Fitting an Antibody Fv to a Bacterial DUF2528 Domain

How does an antibody grip a surface that mixes grease with charge? Our target, a bacterial DUF2528 domain-containing protein, poses that problem: helical leucines lie beside a glutamate, next to a strand carrying lysine and valine. Hydrocarbon favors burial, while polar groups need partners to replace the water they lose.

Target sequence: MKKTFVVRTQYDGEDYRSVEEISFYDENGDEKVDLEVTALCLDISTCADQGVDTWTYLKYKIQARLQKAGIAYEDIEFEDRE

Starting Fv: VH: QVQLKESGPGLVAPSQSLSITCTVSGFSLTSSSMNWVRQPPGKGLEWLGMIYIDGDTRYNSALKSRLSISKDNSKSQVFLKMNSLHTDDTARYYCARFYDNSLDYWGQGTTLTVSS VL: DIQMTQSPASLSASVGETVTITCRASGNISNLLAWYQQKQGKSPQLLVYYASDLADGVPSRFSGSGSGTQYSLKINSLQPEDFGSYYCQHLSVYALTFGGGTKLEIK

In silico complex, binder last:
Amino acid sequence: MKKTFVVRTQYDGEDYRSVEEISFYDENGDEKVDLEVTALCLDISTCADQGVDTWTYLKYKIQARLQKAGIAYEDIEFEDRE
Amino acid sequence: QVQLKESGPGLVAPSQSLSITCTVSGFSLTSSSMNWVRQPPGKGLEWLGMIYIDGDTRYNSALKSRLSISKDNSKSQVFLKMNSLHTDDTARYYCARFYDNSLDYWGQGTTLTVSS
Amino acid sequence: DIQMTQSPASLSASVGETVTITCRASGNISNLLAWYQQKQGKSPQLLVYYASDLADGVPSRFSGSGSGTQYSLKINSLQPEDFGSYYCQHLSVYALTFGGGTKLEIK
């Protein structure tokens, strides 16, 4: 069964955000940190001239990183999205 | 059946370098991260460092200047190098697989004695 | 860096007793904690991960609990094969940190 990854971001001031932690809900509905996927994506952040909104940009970068690593997933959600 | 086996020199003189190889089977190094842990005689466990699936490394901050971890995915081998050995580095050295936020499989360990 | 303080350092108990080993973290570790058993002359073996989840094949007399900075391993109805050393471990993307260990001896 593929995971839905839940992404927590850190506000880095001005218009910047970065990936802080990636988790998923297990079969019991409990949220658990995925340390491997978190480590893989820790350097992902927004940039000044990214051309799209923050959440679209971050999702695209995370998807590309997961695809390159061969990690299957159902969806990517953001904990702090409004 | 997951298996891990460490091999190293056994006895090394002070100021020299240690090289230990961990050979794994039953899983791929492209899907699991690996760790090095040591245990001095009669003492507790000390984490040395790890290598993630993408090759990125992390080290125990107290030992970072002397450690290097690398791997060869095609040979199913993980390597630990430690420079500038002293007698305090005498210990049993383990490799262990990182899985599900834990070290779920450990090798039997290999003993290093640092003595003149 | 998170420091792990494990207690007691040594413990003697009789078969059939219940024992509790504790670990305190210097900061919130959000249940990212594992417990290991090491029998004399053997490699460590995983008992508990994510603070309370038993690893496969671990007897149900073992249980992990805790949250935040305080965590415990409980062994109900102690058996002769349970003597040895026990270690807690905090895990993060940057580092893994072991507690100092608890040596469990049978009276």

Every structure and outcome here comes from computation, and nothing is measured in the laboratory. H: and L: mark the binder's heavy and light chains, each numbered sequentially; residues without a prefix belong to the target. The starting Fv is our first running best.

1. Problem: Tell me whether H:R58V with L:L91V compromises predicted binding. Solution: Yes, severely. H:R58, in CDR-H2, only grazes L42, and L:L91, in CDR-L3, only grazes L35. With two shorter, branched valines, the Fv has no reliable modelled pose. Such faint contacts do not explain the loss, and we cannot divide the blame.

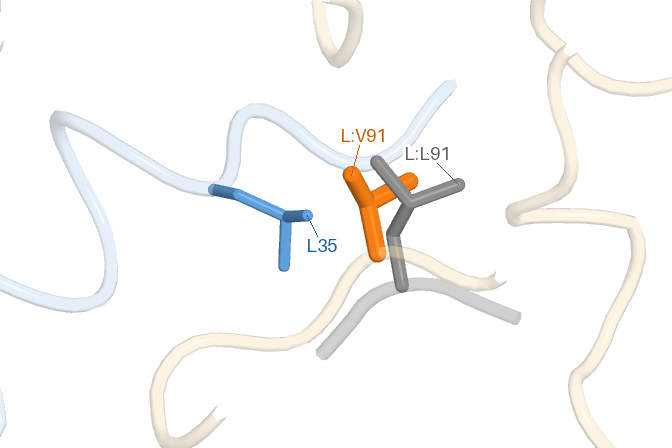
L:L91V near L35, with the old side chain gray, the new one orange and the target's residues blue. Each close-up shows one of several predicted models, with close polar atoms joined by dashes; the description keeps to bonds found in a majority of the models.

2. Problem: Is L:S92Q with L:Y94A an upgrade over the running best for predicted binding? Solution: No, it is a steep downgrade. In CDR-L3, L:S92 brushes L35 while the L:Y94 ring rests against L42. The candidate's placement becomes uncertain. Cutting that ring to a methyl group plausibly uncovers the leucine, although the longer glutamine may also contribute.

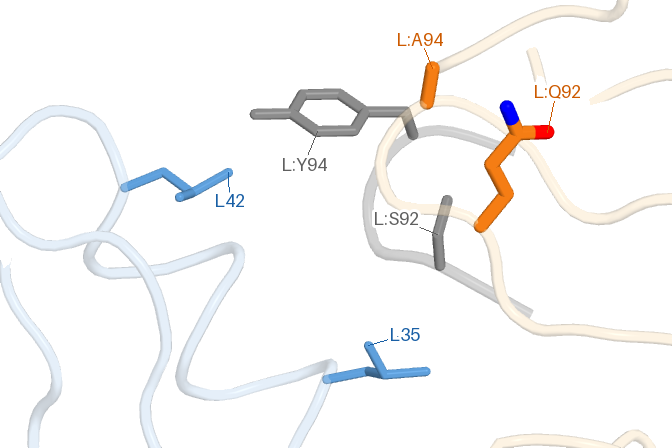
L:Y94A and L:S92Q with L35 and L42, overlaid on the earlier design's pose.

3. Problem: Would H:F98K be a step backward for this binder? Solution: Yes, predicted binding worsens sharply. H:F98, in CDR-H3, lies against L35 and E36. Lysine could in principle pair with the glutamate, yet no dependable pose emerges. The likely lesson is that this position needs a broad nonpolar face, and that a neighboring acid does not pay for burying a charge.

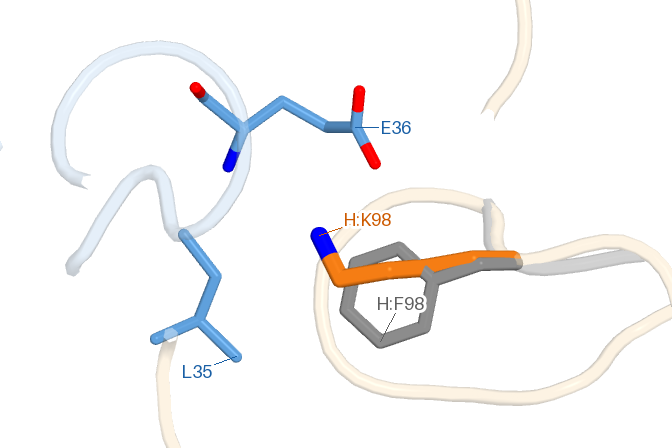
H:F98K with L35 and E36, overlaid on the earlier design's pose.

4. Problem: Judge the candidate with H:D54I and L:Y50M: does predicted binding drop? Solution: No, it holds roughly steady. In CDR-H2, isoleucine meets L40 just as aspartate does. In CDR-L2, L:Y50 lies along K32 and hydrogen-bonds to the V33 backbone, whereas methionine keeps no lasting contact. Either those interactions are dispensable or the greasier partner for L40 offsets their loss. We keep neither mutation.

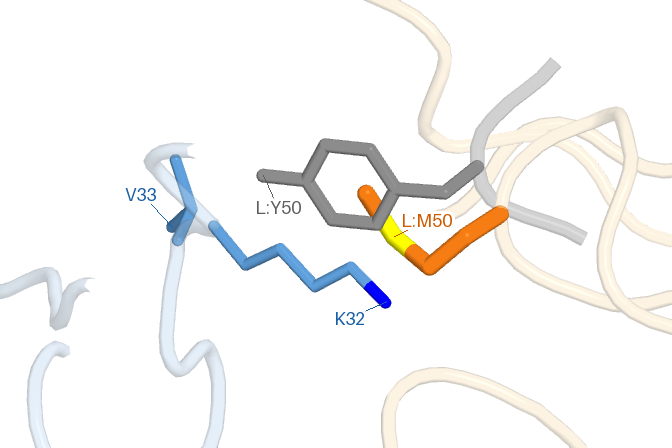
L:Y50M beside K32 and V33.

5. Problem: Tell me whether H:R58K compromises predicted binding. Solution: Yes, badly. The positive charge survives, but arginine's light touch on L42 gives way to a complex that cannot be modelled with confidence. That contact hardly accounts for the damage. Since the valine candidate also fares poorly, arginine's flat, hydrogen-bonding guanidinium group may support the surrounding loops.

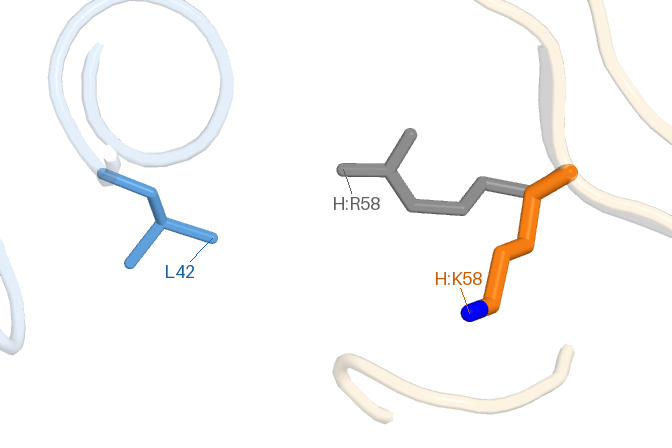
H:R58K near L42, overlaid on the earlier design's pose.

6. Problem: Is L:L32Q an upgrade over the running best for predicted binding? Solution: No, it is a sideways move. This CDR-L1 leucine contacts both V33 and L35; glutamine keeps V33 and lets go of L35. The position apparently tolerates a polar side chain, but without a gain the running best stands.

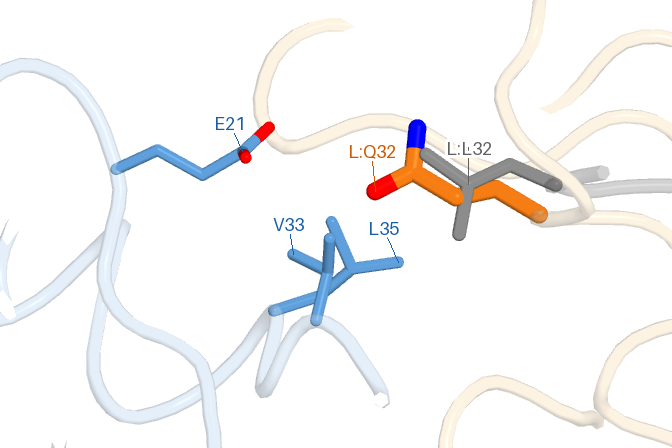
L:L32Q with E21, V33 and L35.

7. Problem: Would H:S33P with H:I53V be a step backward? Solution: Yes, a long one in predicted binding. H:S33, in CDR-H1, hydrogen-bonds to E36, which H:I53 in CDR-H2 just reaches. The mutated Fv finds no convincing pose. Proline has neither a hydroxyl nor a backbone NH to offer a carboxylate, making it a natural suspect, but the valine is not tested separately.

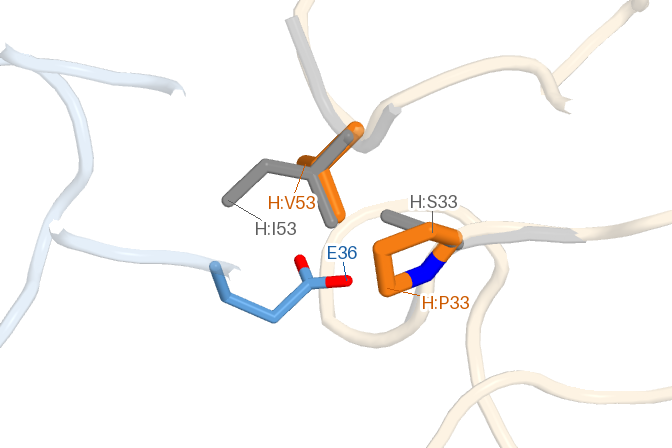
H:I53V and H:S33P around E36, overlaid on the earlier design's pose.

8. Problem: Judge the L:L96S candidate: does predicted binding drop? Solution: No, it climbs. Neither leucine nor serine at this CDR-L3 position makes a persistent contact with the target, so contacts cannot explain the gain. Perhaps the smaller residue lets neighboring loops settle differently. L:L96S enters the running best.

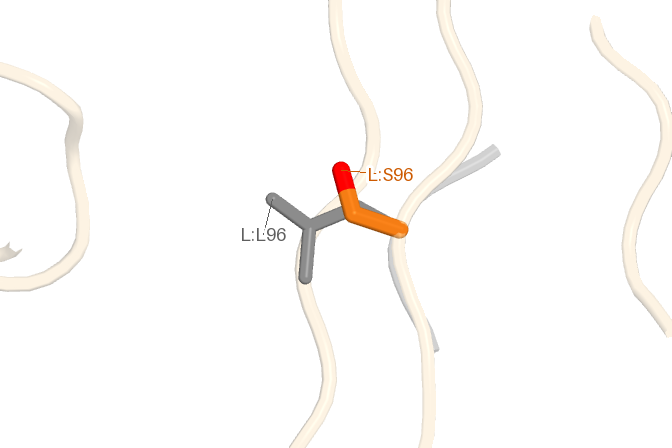
L:L96S, with no target residue close enough to draw.

9. Problem: Tell me whether H:N101D with L:S92T compromises predicted binding. Solution: Yes, heavily. H:N101, in CDR-H3, hydrogen-bonds to the backbone of V33 and L35 and also nestles against L35, which L:S92 merely skims. After mutation the pose is unresolved. Aspartate lacks asparagine's donor NH2 and brings negative charge near D34 and E36, a plausible cause. Still, both candidates that alter L:S92 do badly, so threonine may share responsibility.

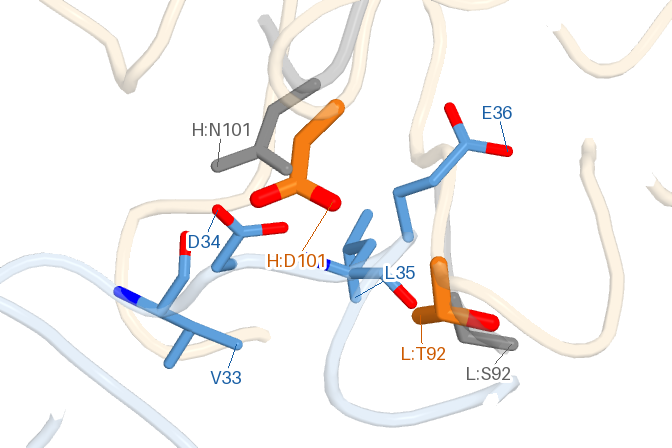
H:N101D and L:S92T with V33, D34, L35 and E36, overlaid on the earlier design's pose.

10. Problem: Is L:Y50T with L:Y94W an upgrade over the running best for predicted binding? Solution: No, it is a major downgrade. Threonine loses the tyrosine's hydrogen bond to the V33 backbone and scarcely reaches K32, while tryptophan still covers L42. Recall that the methionine candidate loses those L:Y50 contacts with little net change. The trouble may therefore include threonine's branching or tryptophan's bulk.

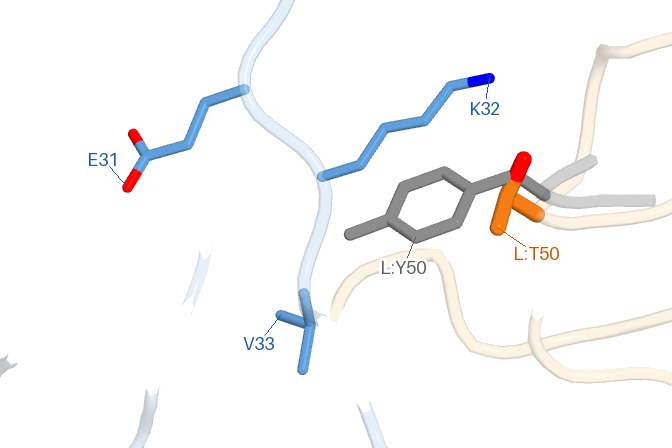
L:Y50T beside E31, K32 and V33.

11. Problem: Would H:I53L with L:L32N be a step backward? Solution: No, it is a predicted step forward. In the running best, H:I53 sits against E36 and L:L32 against L35. Leucine preserves the E36 contact, asparagine only brushes V33 and L35, and H:Y52 gains packing against E36. Moving the side-chain branch away from the backbone may help CDR-H2 fit around the glutamate, though neither mutation can claim the credit alone. Both carry forward.

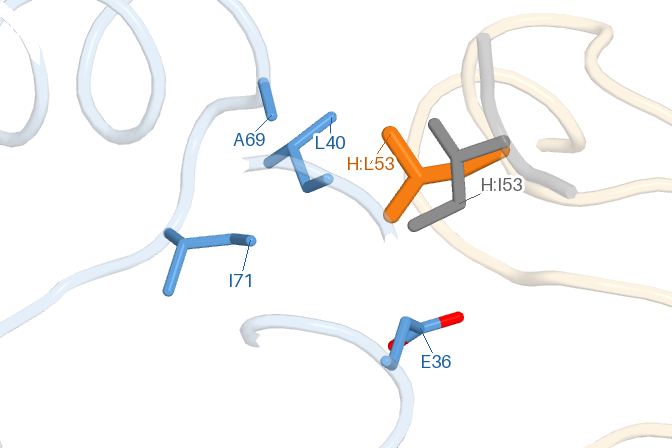
H:I53L with E36, L40, A69 and I71.

12. Problem: Judge the candidate with H:S33G and L:S30R: does predicted binding drop? Solution: No, it stays about level. Glycine gives up serine's side-chain hydrogen bond to E36 but retains the backbone one. The H:L53 backbone now also bonds to E36, and L:V93 gains contact with L42. In CDR-L1, where L:S30 has no regular partner, arginine forms salt bridges with E21 and E31 but approaches the like-charged R8. Gains and costs may cancel, and the running best is unchanged.

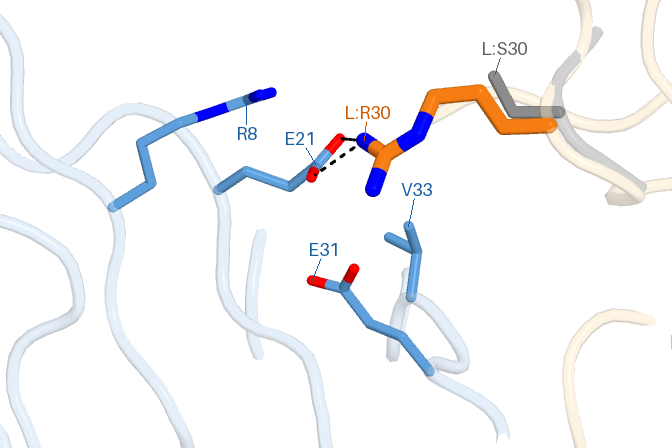
L:S30R among R8, E21, E31 and V33.

13. Problem: Tell me whether H:S33G with H:D54G compromises predicted binding. Solution: It does not; the prediction strengthens. Again the serine hydroxyl goes, E36 is held by the backbones of H:G33 and H:L53, and L:V93 picks up L42. H:G54 retains only a trace of aspartate's contact with L40. The shared rearrangement suggests that H:S33G makes room for E36, but it brings no net gain in the previous candidate. Removing an acid near E36, or freeing the CDR-H2 backbone, may supply the difference. Both glycines join the running best.

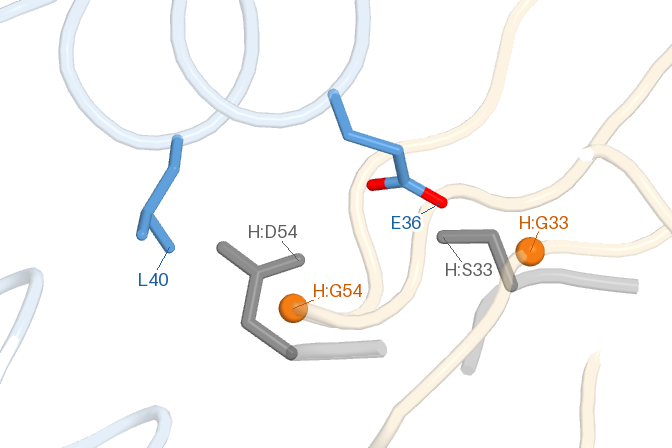
H:S33G and H:D54G with E36 and L40.

14. Problem: Is H:Y52W with L:Y50F an upgrade over the running best for predicted binding? Solution: No, it falls far behind. In CDR-H2, tryptophan keeps tyrosine's contacts with E36 and A39 and adds L35; H:L53 also gains L40, and L:V93 gains L35. Phenylalanine stays against K32 but, lacking a hydroxyl, loses the bond to the V33 backbone. More contact evidently need not mean a better fit. The larger indole may crowd the helix, or the phenyl ring may shield a backbone group it cannot satisfy.

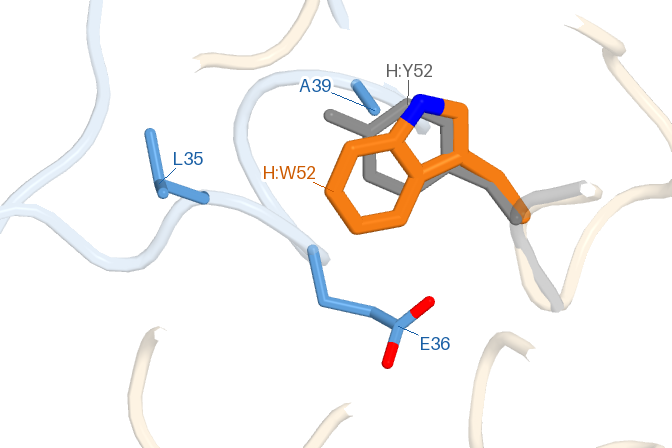
H:Y52W against L35, E36 and A39.

15. Problem: Would L:S30R by itself be a step backward? Solution: No, in predicted binding it is more like standing still. Serine makes no stable contact, whereas arginine pairs with E21 and again comes close to R8. Repulsion and the cost of shedding water probably consume what the salt bridge offers. We keep the serine.

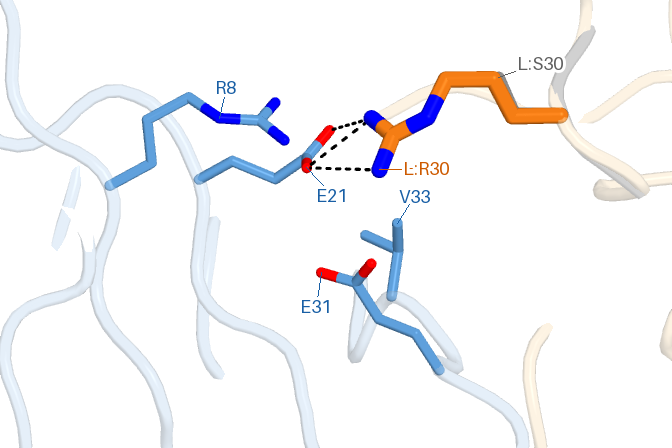
L:S30R with R8, E21, E31 and V33.

The overall best is candidate 13, carrying H:S33G, H:I53L, H:D54G, L:L32N and L:L96S. It is predicted to bind far better than the starting Fv, with a confidently modelled interface.

Final Fv: VH: QVQLKESGPGLVAPSQSLSITCTVSGFSLTSSGMNWVRQPPGKGLEWLGMIYLGGDTRYNSALKSRLSISKDNSKSQVFLKMNSLHTDDTARYYCARFYDNSLDYWGQGTTLTVSS VL: DIQMTQSPASLSASVGETVTITCRASGNISNNLAWYQQKQGKSPQLLVYYASDLADGVPSRFSGSGSGTQYSLKINSLQPEDFGSYYCQHLSVYASTFGGGTKLEIK

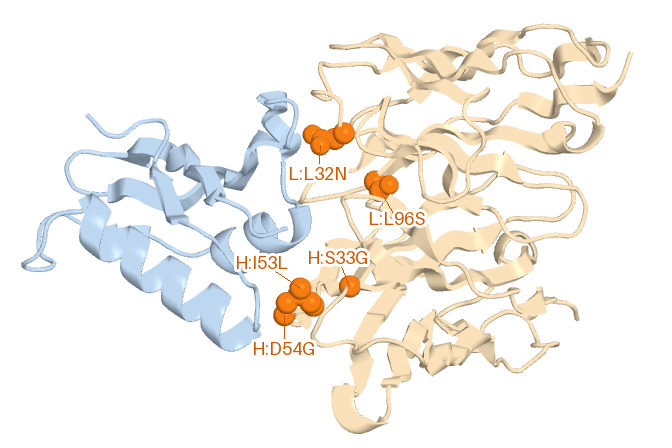
The whole final complex, with the target pale blue, the binder pale orange and side chains that differ from the start as orange spheres.

So what does this target want? The predictions favor nonpolar cover for its helix: aromatic H:F98 over L35 and E36, H:Y52 over E36 and A39, compact L:V93 against T38, A39 and L42, and the L:Y94 ring on L42. E36 takes hydrogen bonds from the backbones of H:G33 and H:L53, with a second glycine, H:G54, nearby. The neutral amide of H:N101 satisfies the backbone of V33 and L35. Along the strand, L:Y50 meets K32 and the V33 backbone, though it may be replaceable, and L:D53 pairs with K32 despite lying near D26. Away from the main contacts, the predictions favor arginine at H:58 and serine at L:96, and accept a polar amide at L:32.

They argue against lysine at H:98 or H:58, and see no benefit in a salt bridge from L:30 beside R8. With less certainty, because these mutations come in pairs, they discourage proline at H:33, aspartate at H:101, larger residues at L:92, alanine at L:94, and tryptophan in place of the tyrosines that cover the helix.